Side-chain changes in a minibinder against a Nudix hydrolase

A tryptophan stands out near the end of a helix rich in leucine and arginine on the target, a Nudix hydrolase domain-containing protein from Sphingomonadales. A 63-residue minibinder is modelled against this helix. Every structure here is a prediction, and every gain or loss in binding is computed from those structures rather than measured.

Target sequence: MLHLIPAPLHRLALRVGSRLMRHWRRIVRPQLVGASVIVQDPDGPILMVRHSYGEEAWLFPGGGCKRGEAPADCARREIREELGCAIESLELIGRLDETISGAPHAAFVFHARLAGPVRPDGREILEARYFPLDALPEPLGPAVVRRIALLQGYSSDS

Starting binder: MSEEAKRKLKGHGGFIEINLPRMIRQIREEAEKAGVPLSEEKLQLVVRLTAEWMMKQGEKPYV

Folding the sequences together gives this model.
Amino acid sequence: MLHLIPAPLHRLALRVGSRLMRHWRRIVRPQLVGASVIVQDPDGPILMVRHSYGEEAWLFPGGGCKRGEAPADCARREIREELGCAIESLELIGRLDETISGAPHAAFVFHARLAGPVRPDGREILEARYFPLDALPEPLGPAVVRRIALLQGYSSDS
Amino acid sequence: MSEEAKRKLKGHGGFIEINLPRMIRQIREEAEKAGVPLSEEKLQLVVRLTAEWMMKQGEKPYV
């Protein structure tokens, strides 16, 4: 059924929704919980995505947890929804306390490998690509730097 | 806890109230900028998609 929705109309909805959600978060300041997934093959590049809404920056895939949803389950669901792919391995590497649009956010950061190729949906995710850690794309979303720092600490200690 | 408070806690990570007149205005403005013609049928579709996405996004960490 979603295939029948014209992509331009769907993206229009996402852009408006994103703007209204930023406004709502700034006023209400709800506690947000989410999962971020750093997808990487061993010694390999990392997967980054660009959304069709927001600041059009490169980010790690992931999303908000539903009420009562464990962050690991959220990570698996978001990768399936955004990239059409299952996770082969998943390990929690850290938690960050952040602010998104003025609202408090607990980000659970995972390291993962995928079970197959990614298939971005073309509606929420415009582009998904792997990049070497020493040649990351620009612009990076502001939250990316802290997540890379977690990855570097995790890799050095292991 | 009141039943109203319990319903608000059932939202997608928070209490999202949708202001339909504001949403419709924003949709029309954004469609005009994008050059996307909107019939009433398409407008209603975009309103539904926007509201559904916002409810889902109350749990997402990114904007």

Each mutant is compared with the parent sequence, the best design at that point. All changes are in the binder, and they are carried forward only when the mutant outranks its parent.

1. With p.Gln26Met, predicted affinity increases. Gln26, in binder helix 2, touches target Val16 and hydrogen-bonds to target Arg19. Methionine gives up that bond and lies against target Val16, Arg19 and Leu20, a largely nonpolar patch that probably suits it better. The binder also shifts, so that its His12 replaces its Ile16 against target Met21 and Trp24. This mutant becomes the parent sequence.

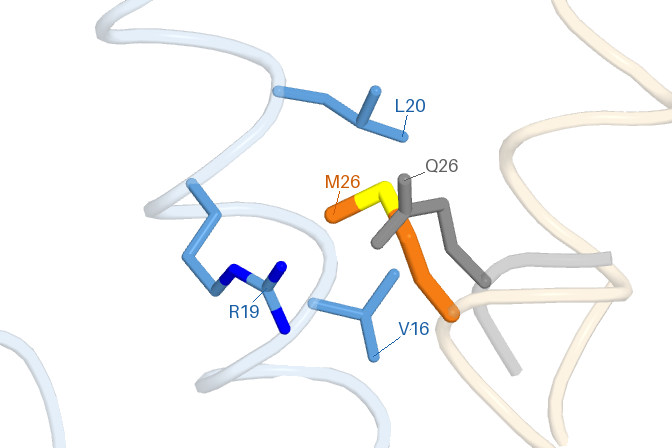
The p.Gln26Met change, with the old side chain gray, the new one orange, and target Val16, Arg19 and Leu20 blue. The close-ups each come from a single predicted structure, whose polar contacts are dashed; a bond that most other predictions lack is treated as absent in the text.

2. The mutant combining p.Gly13Asp, p.Leu38Thr and p.Met55Arg scores above the parent sequence. In a binder loop, Leu38 only grazes target Leu9 and Leu12, whereas Thr38 settles on that Leu9. Binder positions 13 and 55 make no lasting contact before or after. In the shifted pose, binder Val36 meets target Pro8 and Leu9, and binder Ile27 reaches target Ala13. This added packing may explain the gain, though no single change can be credited. All three are kept.

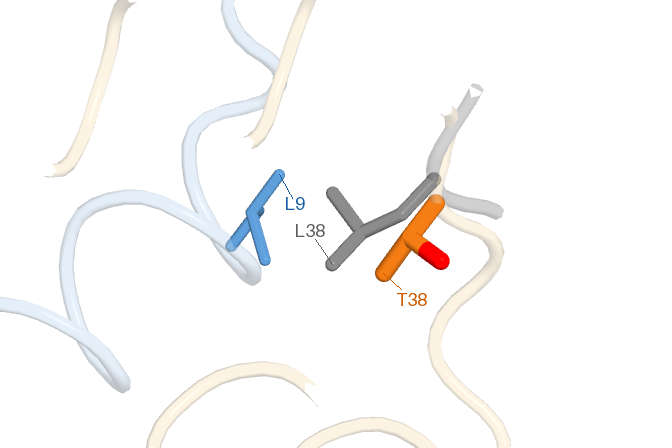
The p.Leu38Thr change beside target Leu9, with the old binder overlaid on the new pose.

3. The p.Lys42Glu mutant ranks worse. Lys42, in binder helix 3, rests on target Pro6, while the shorter, oppositely charged glutamate touches target Leu9 instead. Binder Ile27 leaves target Ala13 and binder Val46 leaves target Ile5, suggesting that lysine helps seat both helices.

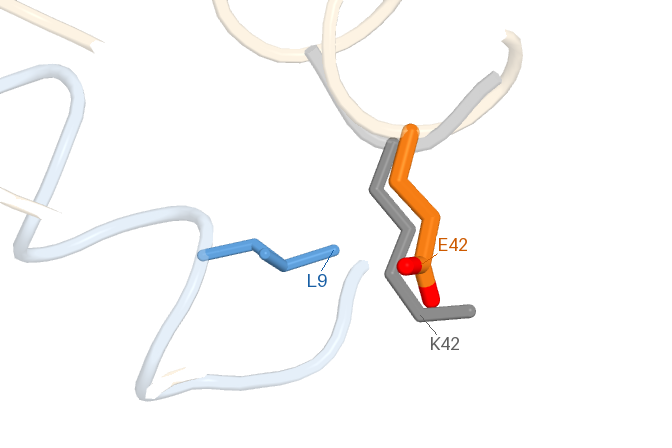
The p.Lys42Glu change next to target Leu9.

4. Predicted affinity decreases sharply with p.Gln57Tyr. Just past binder helix 3, Gln57 touches target Met21 and hydrogen-bonds to target Arg25. Tyrosine keeps neither interaction and merely brushes the arginine. Its rigid ring apparently cannot place a polar group where the flexible amide does.

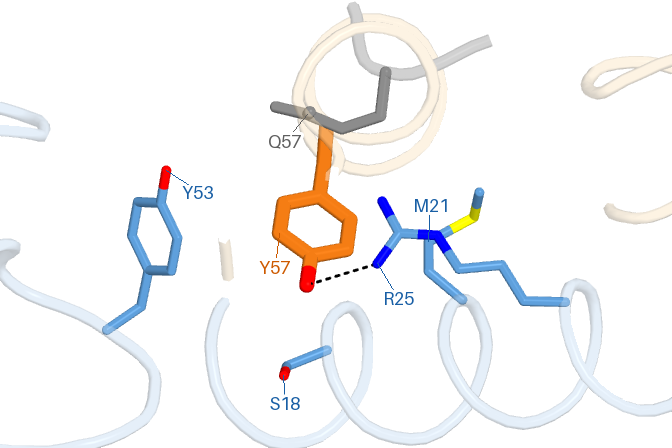
The p.Gln57Tyr change among target Ser18, Met21, Arg25 and Tyr53.

5. The change p.Thr50Val is expected to hurt. Replacing a hydroxyl with a methyl in binder helix 3 keeps the contact with target Ala13 and adds target Val16. However, the binder moves, taking its Ile27 off target Ala13 and its Val36 off target Pro8 and Leu9. Those losses may outweigh the local gain.

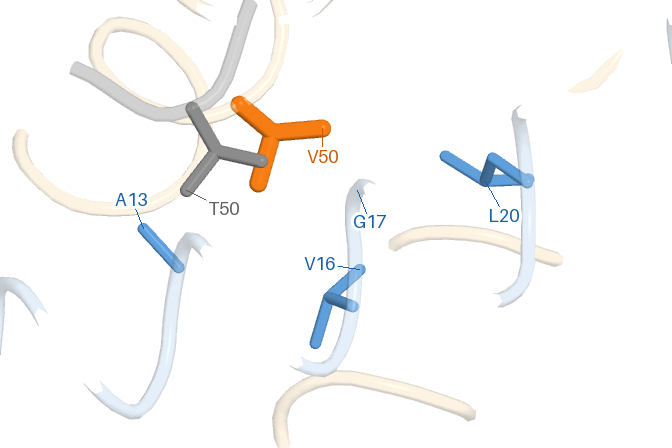
The p.Thr50Val change facing target Ala13, Val16, Gly17 and Leu20.

6. Together, p.Lys42Glu, p.Ala51Val and p.Pro61Ile score below the parent sequence. In the binder's tail, Pro61 hardly reaches target Gln31, while isoleucine lies against target Trp24 and Leu32. Binder position 51 has no stable contact either way. Glu42 again trades target Pro6 for Leu9, and since it is unfavorable alone, it could account for the result.

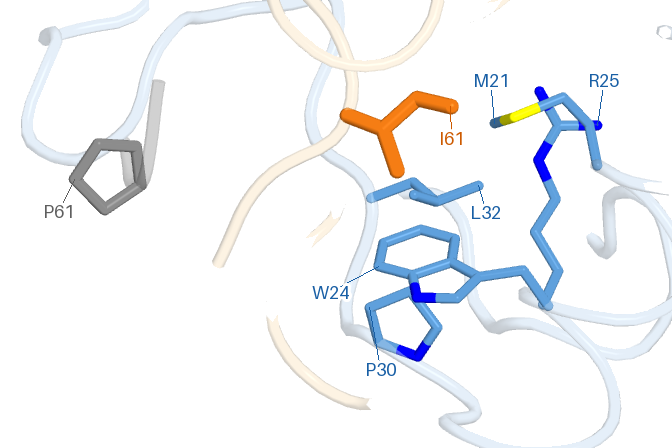
The p.Pro61Ile change near target Met21, Trp24, Arg25, Pro30 and Leu32.

7. A mutant carrying p.Ile16Leu, p.Gly58Phe and p.Glu59Tyr ranks worse. Two tail residues that only skim the target become aromatic: Phe58 meets target Met21 and Trp24 and forms a backbone hydrogen bond to target Arg25, while Tyr59 meets target Trp24, Pro30 and Leu32. In helix 2, binder position 16 loses its contact with that tryptophan. The extra aromatic packing does not pay off, and the three effects cannot be separated here.

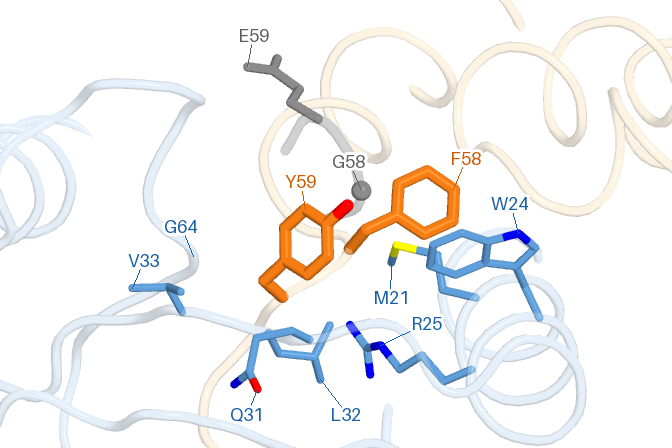
The p.Gly58Phe and p.Glu59Tyr changes with nearby target residues, including Met21, Trp24, Arg25 and Leu32.

8. With p.Leu49Ile, predicted affinity decreases. This helix 3 position keeps target Ile5 and gains target Ala13, but binder Ile27 loses that alanine and binder Val36 loses target Pro8 and Leu12. Isoleucine branches closer to the backbone than leucine, which may alter how the helix sits.

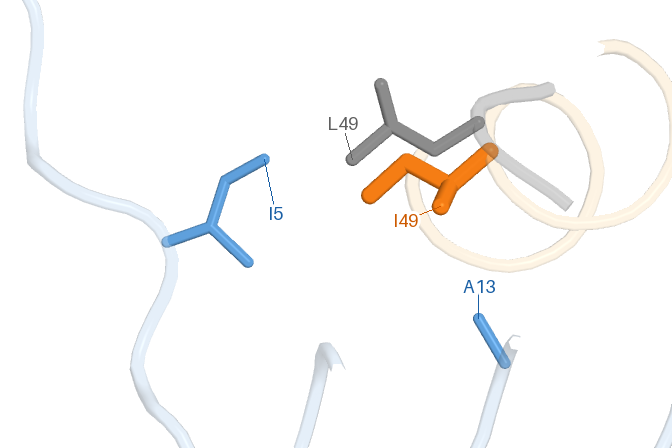
The p.Leu49Ile change against target Ile5 and Ala13.

9. The p.Met54Trp mutant scores below the parent sequence. Met54, in binder helix 3, covers target Gly17 and Leu20. Tryptophan leaves the glycine and spreads over target Leu20, Met21 and Trp24. A glycine creates a shallow hollow on a helix, and flexible methionine probably fills it better than a broad ring.

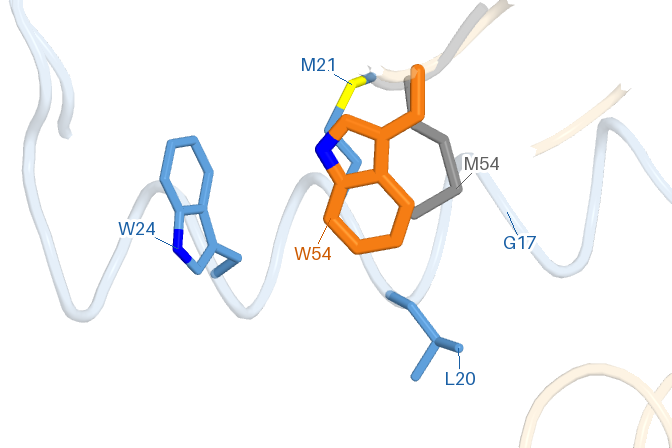
The p.Met54Trp change with target Gly17, Leu20, Met21 and Trp24.

10. The change p.Met23Trp is expected to hurt badly. Both side chains reach from binder helix 2 to target Leu20, so the added bulk finds no new partner. The pose shifts and binder Met54 comes off target Gly17, hinting again that a close fit over this glycine matters.

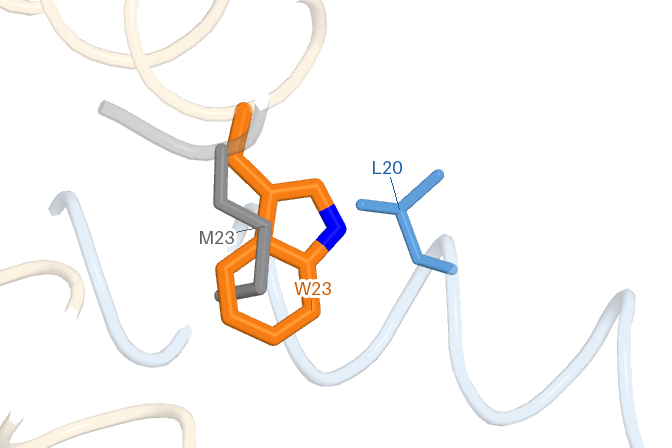
The p.Met23Trp change beside target Leu20.

11. Combining p.Ile16Asn, p.Lys56Asn and p.Glu59Trp decreases predicted affinity. Binder Asn16 loses target Trp24, while binder Trp59 picks up target Met21 and Trp24. At the end of helix 3, Lys56 touches target Lys66, sits near the like charge of target Arg77 and forms a salt bridge with target Glu81; asparagine does none of this. Binder Ile27 and Val36 lose packing too, and the blame cannot be assigned to one change.

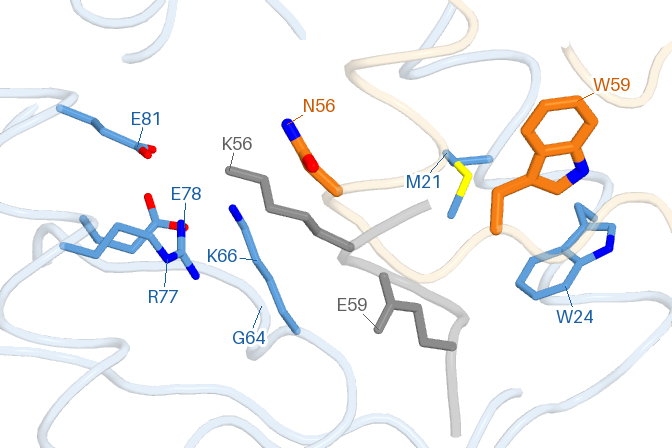
The p.Lys56Asn and p.Glu59Trp changes with target residues including Met21, Trp24, Lys66, Arg77 and Glu81.

12. The mutant with p.Met1Phe, p.Ile16Tyr and p.Lys56Arg ranks far worse. In the parent sequence, Met1 has no lasting contact, Ile16 touches target Trp24 and Lys56 pairs with target Glu81. The mutant cannot be placed reliably on the target, so there are no new contacts to explain the drop.

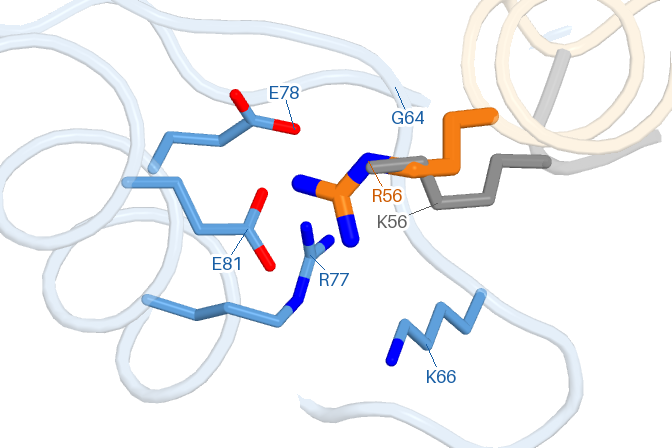
The p.Lys56Arg change, overlaid on the parent's pose near target Lys66, Arg77, Glu78 and Glu81.

13. On its own, p.Ile27Ala scores below the parent sequence. Ile27, in binder helix 2, spans target Ala13 and Val16, whereas alanine scarcely reaches the valine. Binder Val36 and Lys42 also lose packing. The small target alanine seems to need a sizeable nonpolar partner opposite it.

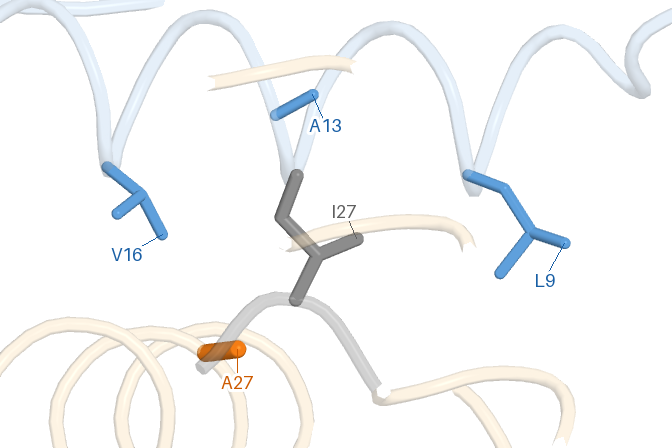
The p.Ile27Ala change facing target Leu9, Ala13 and Val16.

14. For p.Glu59Tyr, predicted affinity decreases steeply. Glu59, in the binder's tail, lightly touches target Lys66 and Arg67, and tyrosine finds no stable partner. Losing a negative charge near those basic residues may contribute, but such faint contacts do not explain so large an effect.

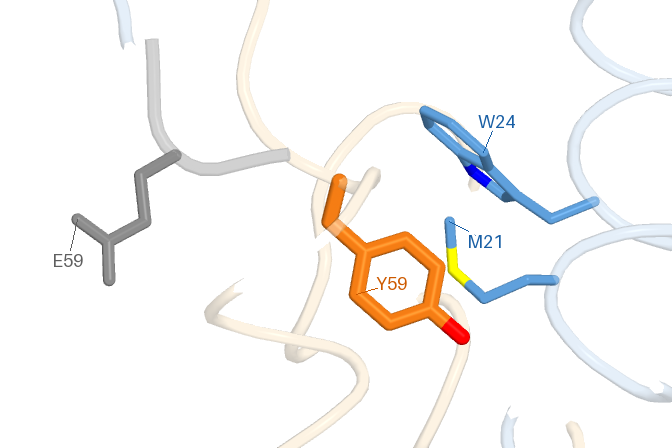
The p.Glu59Tyr change with target Met21 and Trp24.

15. The p.Glu30Ile mutant ranks worse. Glu30, in binder helix 2, only skims target Leu12 and Val16. Isoleucine makes firmer contact with that leucine, but binder Val36 loses it, so the change may simply exchange one contact for another while removing a charge from beside an arginine-rich helix.

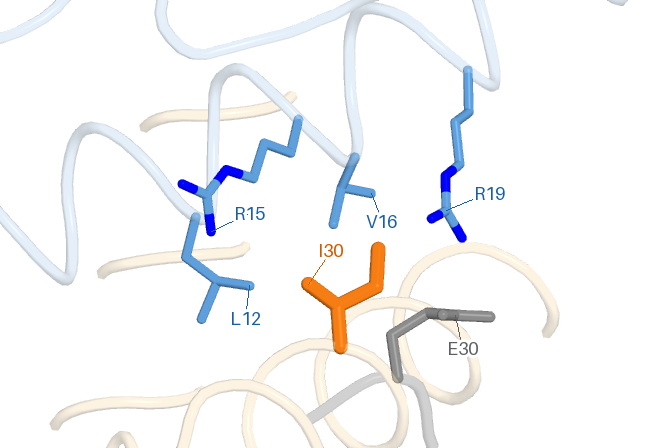
The p.Glu30Ile change among target Leu12, Arg15, Val16 and Arg19.

16. The change p.Lys56Asp is expected to help. Aspartate keeps the contact with target Lys66, gives up the salt bridge to target Glu81 and removes a positive charge from beside target Arg77. A negative charge plausibly suits these two basic neighbors, something the earlier asparagine and arginine cannot offer. As the pose adjusts, binder Gln57 leaves target Met21 and hydrogen-bonds, backbone to backbone, with target Gly64, while binder Phe15 gains target Leu20 and Trp24. This mutant becomes the parent sequence.

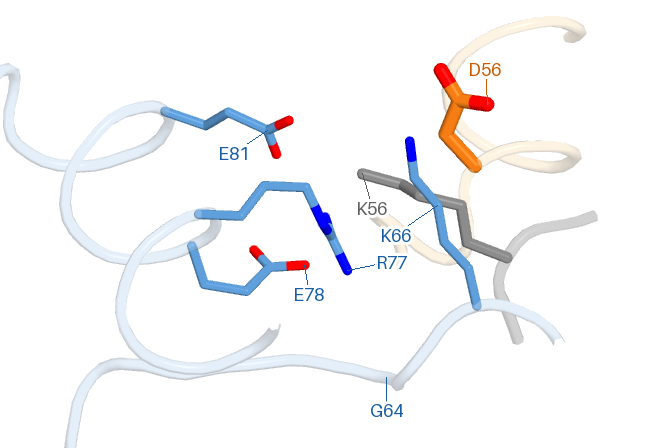
The p.Lys56Asp change among target Gly64, Lys66, Arg77, Glu78 and Glu81.

17. With p.Gly58Ala, the binder scores below its new parent. Neither residue does more than graze the target, but the binder's neighboring residues suffer: Gln57 loses target Cys65, Glu59 loses its packing with target Ser18, and Lys60 loses a backbone hydrogen bond to target Tyr53. Glycine probably allows a bend in the tail that alanine resists.

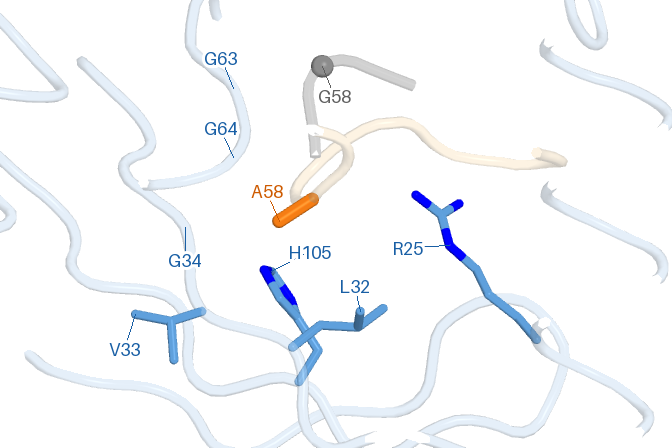
The p.Gly58Ala change near target residues including Arg25, Leu32, Gly63 and Gly64.

18. Repeated in the parent sequence that carries Asp56, p.Lys42Glu ranks far worse. The side chain again moves from target Pro6 to target Leu9. Binder Val36 and Thr38 both lose that leucine, and binder Ile27 loses target Ala13. A new salt bridge between binder Glu30 and target Arg19 apparently cannot make up for the disturbed packing.

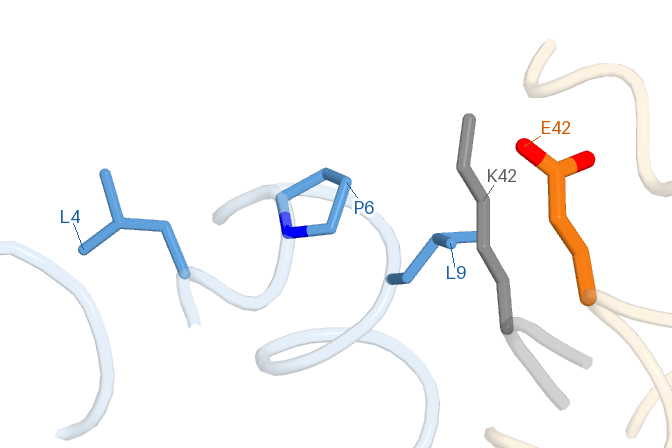
The p.Lys42Glu change with target Leu4, Pro6 and Leu9.

The best design overall is mutant 16, which carries p.Gly13Asp, p.Gln26Met, p.Leu38Thr, p.Met55Arg and p.Lys56Asp. It ranks far better than the starting binder, and its interface is predicted with confidence.

Final binder: MSEEAKRKLKGHDGFIEINLPRMIRMIREEAEKAGVPTSEEKLQLVVRLTAEWMRDQGEKPYV

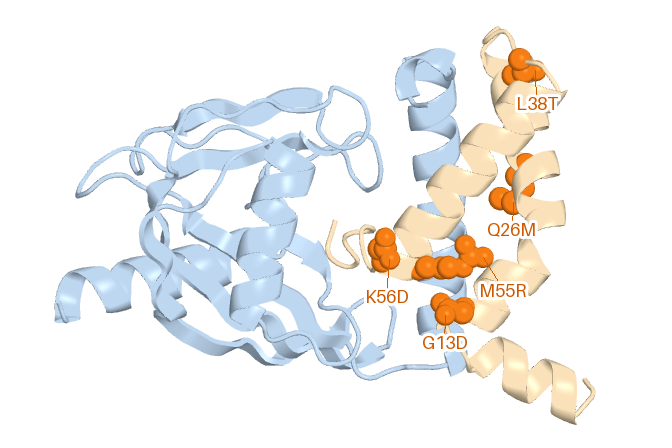
The final complex, with the target pale blue, the binder pale orange and the side chains that differ from the start as orange spheres.

Against this target, the predictions favor a closely fitted, mostly nonpolar surface along its N-terminal helical region. Binder Met23, Met26 and Ile27 together cover target Ala13, Val16 and Leu20, and binder Met54 lies over target Gly17. Binder Val36, Thr38, Lys42, Leu45, Val46 and Leu49 enclose the stretch around target Ile5, Pro6 and Leu9. The rings of binder His12 and Phe15 meet target Trp24, although many lower-ranked mutants also gain the Phe15 contact, so it is a poor guide by itself.

Beyond that region, the predictions favor matched charges and a flexible tail: aspartate at binder position 56, glutamine at 57 and glycine at 58. In the final model, binder Glu59 pairs with target Arg25, and binder Lys60 with target Glu78, Glu82 and Glu124. Binder Trp53 also hydrogen-bonds to that Glu124, though neither Trp53 nor Lys60 is tested by a change.

The predictions disfavor glutamate at binder position 42, tryptophan at 23 or 54, tyrosine at 57 or 59, and alanine at 27 or 58. Even modest nonpolar changes at 30, 49 and 50 rank worse, which suggests that a new local contact is worth having only if the surrounding packing survives.